The starting design was a 119-residue nanobody set against the strands and adjoining loops of its target, the RCK C-terminal domain of the putative transport protein PBPRA2144 from Photobacterium profundum.

Target sequence: KEAEEFEVQNGHKKQNLHTLNVAIRNPNLNGLQLKDVPALAEGDIVCSRLKRGEKLHVPRPDTRIETNDLLHLVGAKHALEKARLVIGE

Starting nanobody: QVQLVESGGGLVQPGGSLRLSCAASGFLVIDADLYWVRQAPGKGPEWLSHMAAGTDETKYTDSVKGRFTISRDNAKNTLYLQMNSLKPDDTAVYYCVAEPDWRKNELYWGQGTQVTVSS

Co-folded model of the target and the binder:
């Protein structure tokens, strides 16, 4: 189990871009535009997809979010972890 | 097999321009989210630009807005980064990064191409 933790040295050990799927559970975010969400507005995270029900969208900065939207986020691990705490799951 | 191969890096004077290319195989660039990322000596990786799958929607980090342009040639299955008004602070290894299927949570990286901006 610990053996996989040491594959950092394959020539790209500084590759620090991760993905995260997060559902919007914080009701204070309902109706905001993506560009205005605090944890996302700081510029270190890209939201590449928004899923609402069964419909999948490529969001724009002015796309308004709703509670229970699923966001696909790409960014640094620490930025994604902070975003998850603000947004929901 | 997904592969990304960057080219076009080199030595350039401040104020100069370069165009980076990223030839993709194993997926269609139109279907993927595409990124340019750079890593300067002594710093962590910095994402610079994103082109969304299936659209022409682009995003840029503040430090390169107005100077760098991401584009895609679907016929050649190639991603580009046009870099203008280069500054010494732009010196870094530049990587293209692709996410061909967002559901898999997998990012694919090229090998990188060195850009050096100095007098």
């Amino acid at each position: 189990k610990e053996a996989e933790e040491f594959e950092v040295q394959n020539g790209h050990k500084k590759q620090n871009l991760h993905t995260l799927n997060v559902a919007i559970r914080n009701p204070n975010l309902n109706g905001l535009q993506l560009k205005d969400v605090p944890a996302l507005a700081e510029g270190d995270i890209v939201c590449s997809r928004l899923k609402r029900g069964e419909k999948l969208h490529v969001p724009r900065p002015d796309t308004r979010i709703e509670t229970n939207d699923l966001l696909h986020l790409v960014g640094a691990k620490h930025a994604l972890e902070k975003a998850r705490l603000v947004i929901g799951e | 097999q997904v592969q990304l191969v960057e080219s076009g890096g080199g030595l350039v004077q401040p104020g100069g321009s370069l165009r980076l290319s990223c030839a993709a195989s194993g997926f269609l660039v139109i279907d993927a989210d595409l990124y340019w990322v750079r890593q300067a000596p002594g710093k962590g990786p910095e994402w610079l630009s994103h082109m969304a799958a299936g659209t022409d929607e682009t995003k840029y980090t503040d430090s390169v807005k107005g100077r760098f342009t991401i584009s895609r040639d679907n016929a050649k299955n190639t991603l580009y980064l046009q870099m203008n008004s280069l500054k010494p602070d732009d010196t870094a290894v530049y990587y293209c990064v692709a996410e061909p299927d967002w559901r898999k949570n997998e990012l694919y990286w090229g090998q990188g191409t060195q850009v050096t901006v100095s007098s």

The binder's D33 and E57 formed salt bridges with target R49 and R60, respectively, while its Y35, W47 and H50 gathered around target V46. From CDR3, E99 hydrogen-bonded to target H72, W102 lay against target R49, L56 and H72, and L107 covered target L17 and T19.

Each round made swaps in the parent sequence, the best binder up to that point. All structures and binding effects described here, however plausible, were computed and not measured.

## Round 1: D33E, E57D, N105G

Together, D33E, E57D and N105G were predicted to enhance affinity, and all were carried forward. In CDR1, the longer E33 kept the salt bridge to target R49 and also packed against it. In CDR2, the shorter D57 gave up target R60 for V58, while G105 in CDR3 bonded to target T19 through its backbone. Binder Y35 gained a hydrogen bond to target S48, and binder V37 met target L17. No single swap could be credited.

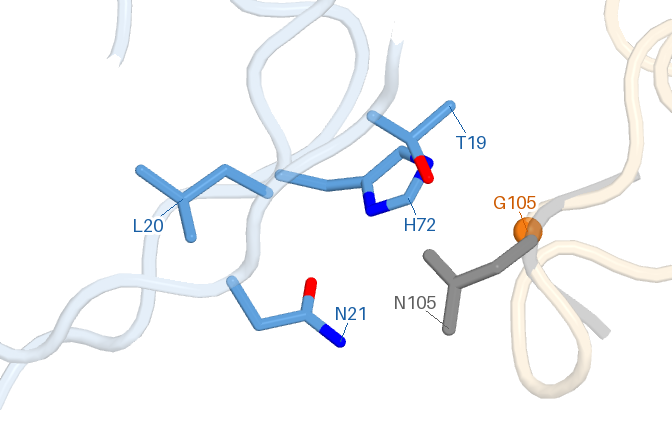
N105G beside target T19, N21 and H72, with the old side chain in gray, the new in orange and target residues in blue. Only one of the repeated predictions is pictured each time, with dashes for its possible hydrogen bonds; some don't hold up in repeat predictions, and the text doesn't count them.

## Round 2: D57F

Against the parent sequence, D57F came out far worse in prediction and was dropped. Aspartate had rested on target V58, but with phenylalanine the binder could not be placed reliably. Although valine is a reasonable partner for a ring, the site may have lacked room for one.

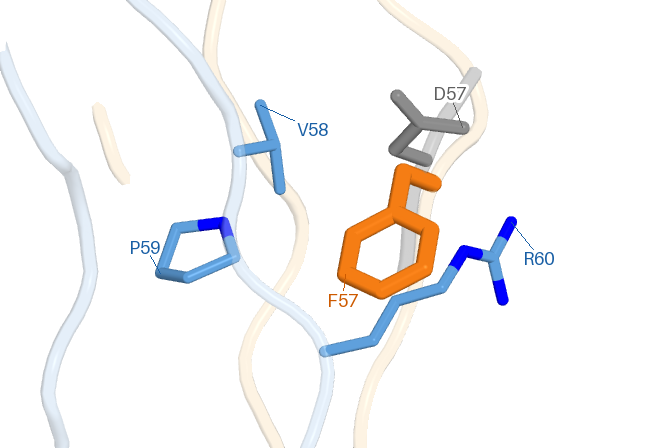
D57F with target V58, P59 and R60.

## Round 3: D57L, K59L, W102L

With D57L, K59L and W102L in place, the modelled binder underperformed the parent sequence, which stood. L57 still met target V58, but L59 in CDR2 lost lysine's hydrogen bond to the target P59 backbone, and L102 kept target H72 while losing L56. The pose shifted, and binder W47 parted from target D44. Lost polar bonding and reduced coverage may both have contributed.

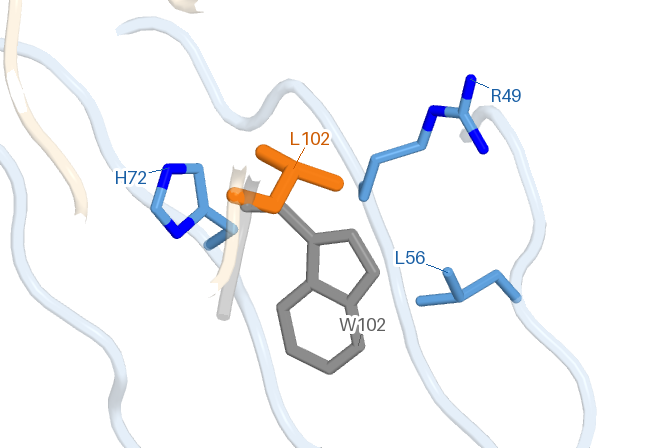
W102L with target R49, L56 and H72.

## Round 4: Y35Q, A53Q, L107V

With Y35Q, A53Q and L107V, the binder was expected to bind far less tightly, and the swaps were discarded. Y35 had engaged target V46, S48 and V74, the backbone of A53 in CDR2 had bonded to target R49, and L107 had covered target L17 through T19. No dependable pose remained, possibly because removing a ring and shortening leucine stripped away nonpolar packing.

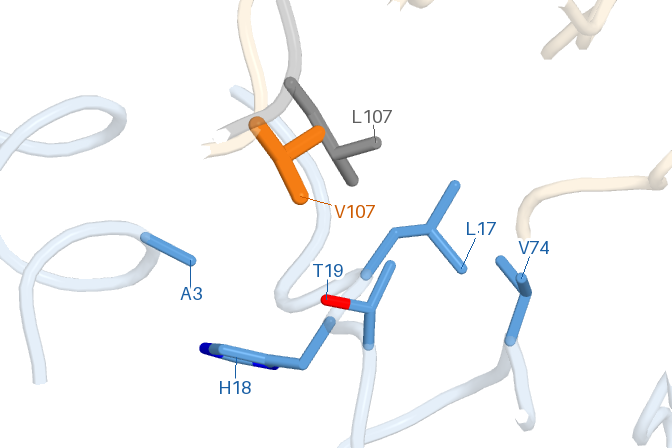
L107V with target L17, H18, T19 and V74.

## Round 5: R103E

R103E was predicted to be roughly neutral for affinity and was not adopted. This CDR3 arginine had no lasting target contact, and glutamate only grazed target N21. Charge reversal apparently mattered little at the rim.

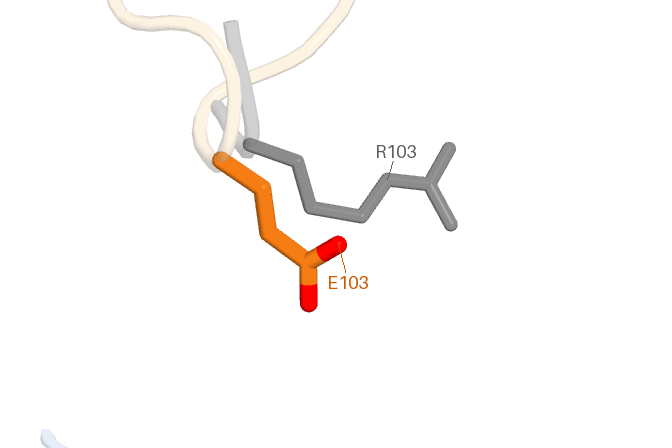
R103E, with no target residue close enough to draw.

## Round 6: T58D

Compared with the parent sequence, T58D was computed to be about equivalent and was left out. The CDR2 threonine had no steady partner, and aspartate merely brushed target R60 without forming a salt bridge. Binder W47 lost its hydrogen bond to target D44, and binder W109 its packing on target Q15, at no evident net cost.

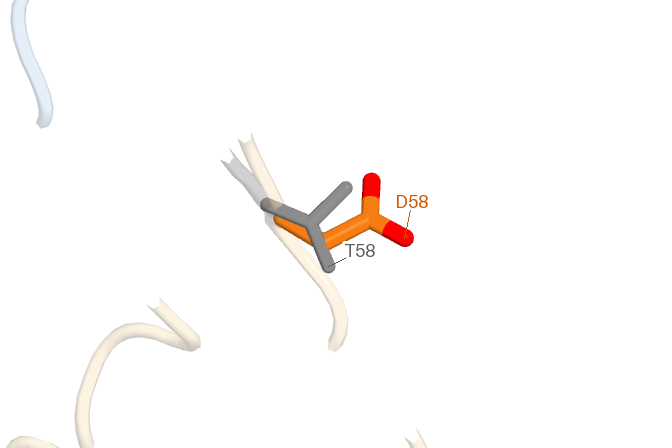
T58D, with no target residue within drawing range.

## Round 7: A52Q, K59L, L107D

Carrying A52Q, K59L and L107D, the modelled binder fell far short of the parent sequence and was set aside. A52 in CDR2 had touched target V58, K59 had bonded to the target P59 backbone, and L107 had lain across target L17 through T19. The variant's placement was uncertain. Putting a charge against target L17 was one plausible penalty, though it was not tested alone.

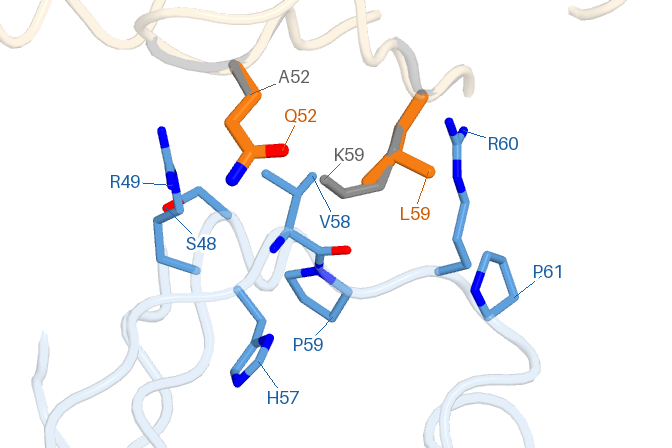
K59L and A52Q laid onto the earlier design's pose, near target S48, R49, V58 and P59.

## Round 8: P100L, W102M, R103E

With the CDR3 swaps P100L, W102M and R103E, tighter binding was expected, and the variant became the parent sequence. W102 had packed against target L56 and H72, whereas M102 met target R49 and H72 and made a backbone hydrogen bond to target N21. Position 100 stayed out of steady contact, and E103 only skimmed target N21. Flexible methionine may have fitted better, or removing proline may have relaxed the loop. The gain came despite losses that included the bond from binder A53 to target R49.

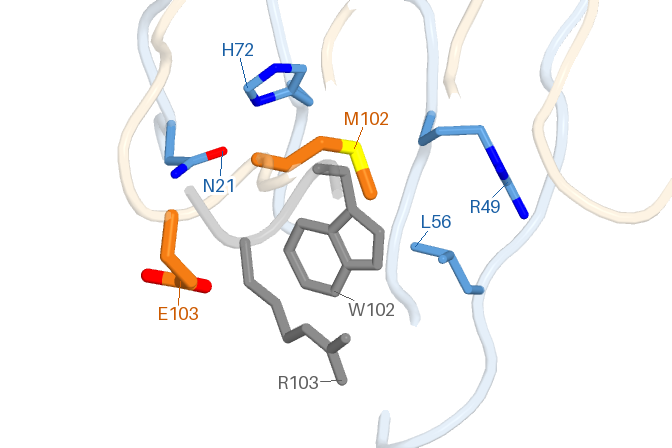
W102M and R103E with target N21, R49, L56 and H72.

## Round 9: Y35H

Y35H was predicted to reduce affinity, so tyrosine stayed. It had hydrogen-bonded to target S48 and packed against S48 and V74, while histidine scarcely reached S48. The smaller ring was probably too short to do either job.

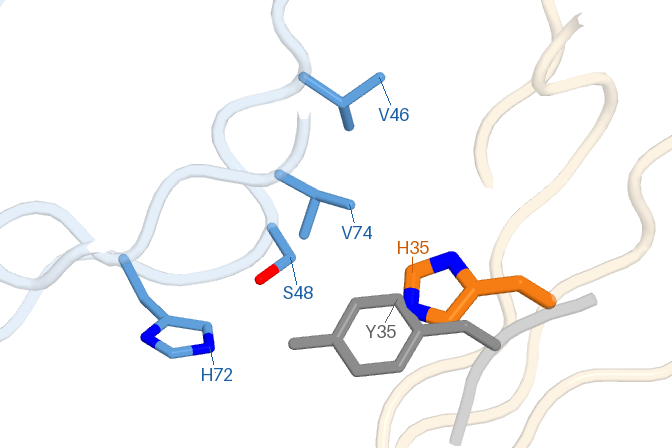
Y35H with target V46, S48, H72 and V74.

## Round 10: A52Y, D57F, M102T

Beside the parent sequence, the combination of A52Y, D57F and M102T was computed to be far worse and was rejected. No convincing pose emerged. Large rings replaced small residues next to target V58, and threonine lacked methionine's reach toward target R49 and H72. D57F had been very damaging alone, so the other swaps could not be judged.

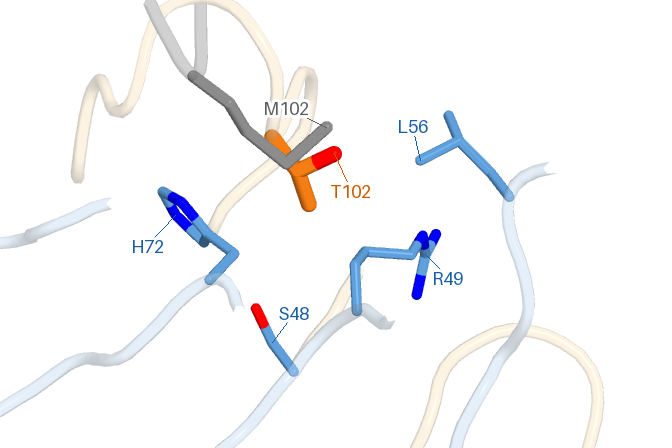
M102T with target S48, R49, L56 and H72.

## Round 11: K59H

With K59H in place, the binder was predicted to outbind the parent sequence, and the swap was kept. Lysine had by then been bonding to the target S48 backbone. Histidine bonded to the target P59 backbone and packed against target V46 and S48, suggesting that a compact polar ring could supply both bonding and surface contact. Binder W47 also gained contacts with target G43 and I45, and binder A53 recovered its backbone bond to target R49.

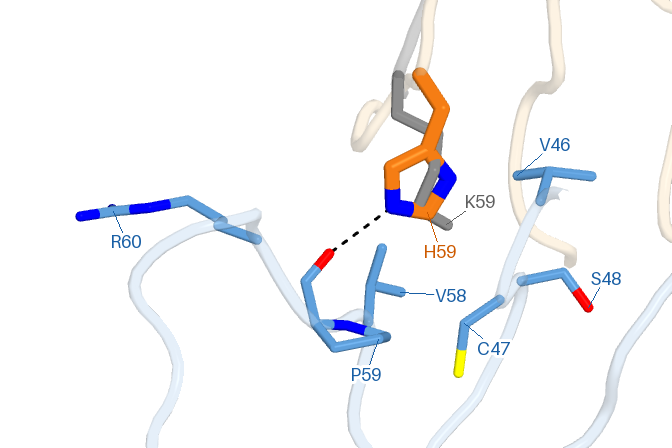
K59H with target V46, S48, V58 and P59.

## Round 12: E33Y, H50N, E99T

With E33Y, H50N and E99T, much weaker binding was expected, and none was retained. The swaps removed the acid paired with target R49, the CDR2 ring resting on target S48, and the glutamate bonded to target H72. The complex could not be modelled with confidence, perhaps because neighbouring anchors vanished together.

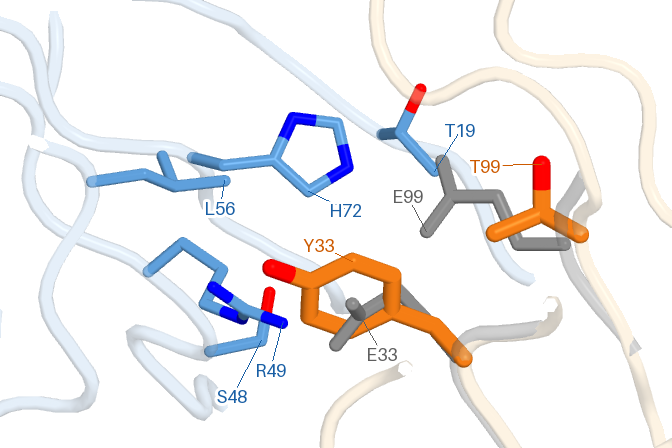
E33Y and E99T laid onto the earlier design's pose, near target S48, R49 and H72.

## Round 13: A52M, E103G, L107T

A52M, E103G and L107T were jointly predicted to reduce affinity sharply and were dropped. A52 and E103 had made only glancing contacts, whereas L107 had covered target L17 and T19. Losing that nonpolar cover was a plausible cause, but without a reliable pose, crowding at 52 or a looser CDR3 remained possible.

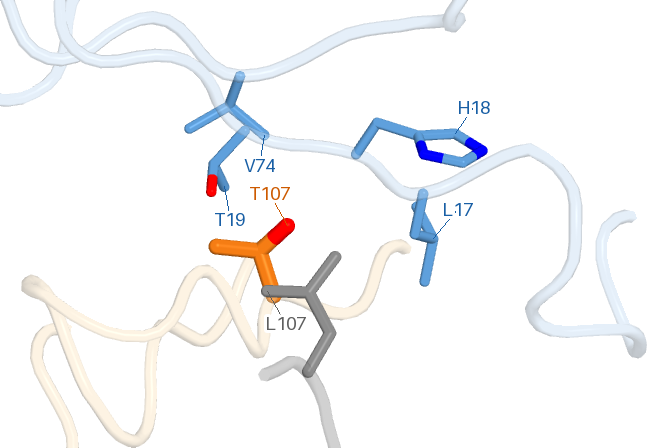
L107T with target L17, H18, T19 and V74.

## Round 14: E33D, E99V, M102W

Relative to the parent sequence, E33D, E99V and M102W fared far worse in prediction and were not kept. The variant had no trustworthy placement. D33 and W102 had both contacted target R49 in the starting design, so suspicion fell on V99, whose side chain could not hydrogen-bond to target H72. The reversions may also have undone earlier gains.

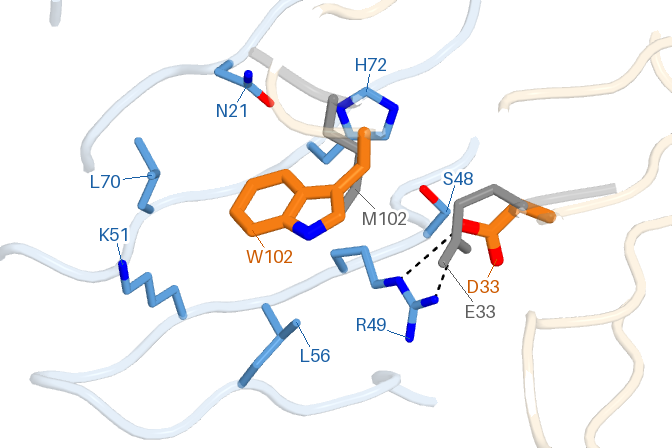
M102W and E33D with target N21, R49, L56 and H72.

## Round 15: E33Y, D57S, E99D

Bearing E33Y, D57S and E99D, the modelled binder trailed far behind the parent sequence and was discarded. Tyrosine could not keep the salt bridge to target R49, serine offered target V58 less surface, and aspartate preserved the charge at 99 but shortened its reach toward target H72. With no settled pose, these explanations could not be separated.

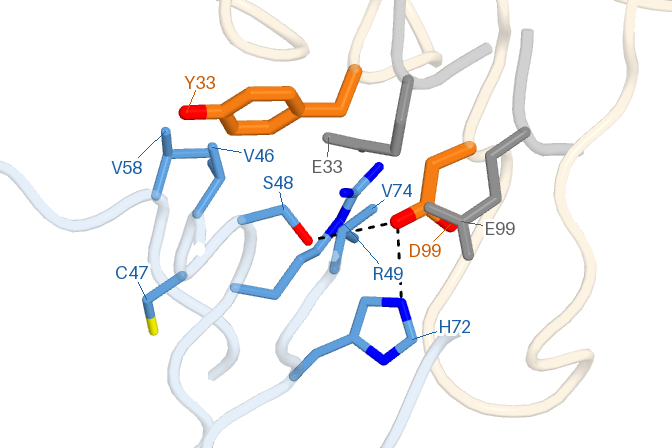
E99D and E33Y with target S48, R49, H72 and V74.

## Round 16: K104S

With K104S, the binder was expected to bind about as tightly, and the parent sequence stood. Neither residue at this CDR3 position held a steady target contact, and a new contact between binder P45 and target L17 brought no clear benefit.

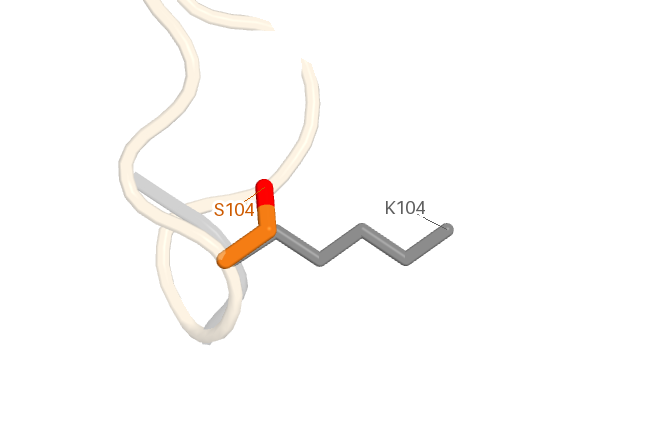
K104S, with no target residue near enough to show.

## The final design

The best design was that of round 11, carrying D33E, E57D, K59H, P100L, W102M, R103E and N105G. It was predicted to bind far better than the start, with a confidently modelled interface.

Final sequence: QVQLVESGGGLVQPGGSLRLSCAASGFLVIDAELYWVRQAPGKGPEWLSHMAAGTDDTHYTDSVKGRFTISRDNAKNTLYLQMNSLKPDDTAVYYCVAELDMEKGELYWGQGTQVTVSS

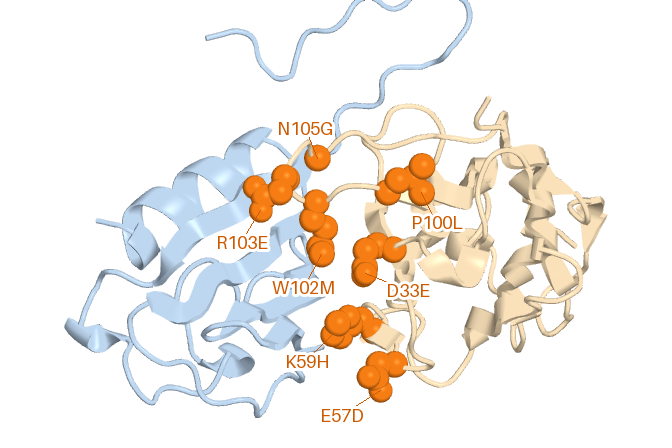
The whole final complex, with the target in pale blue, the binder in pale orange and side chains that differ from the start as orange spheres.

## What the target wanted

The predictions favored glutamates at binder positions 33 and 99, facing target R49 and H72, and rings at Y35, W47, H50 and H59 over the target surface around V46 and S48. Single swaps supported tyrosine over histidine at 35 and histidine over lysine at 59. Evidence for the glutamates, flexible M102, G105 and nonpolar L107 came only from grouped swaps. Framework V37 and W109, never varied, joined L107 around target L17.

The predictions disfavored phenylalanine at binder position 57, along with combinations that enlarged A52, replaced E99, or made L107 smaller or polar. Charge changes at the peripheral positions 58, 103 and 104 offered little on their own.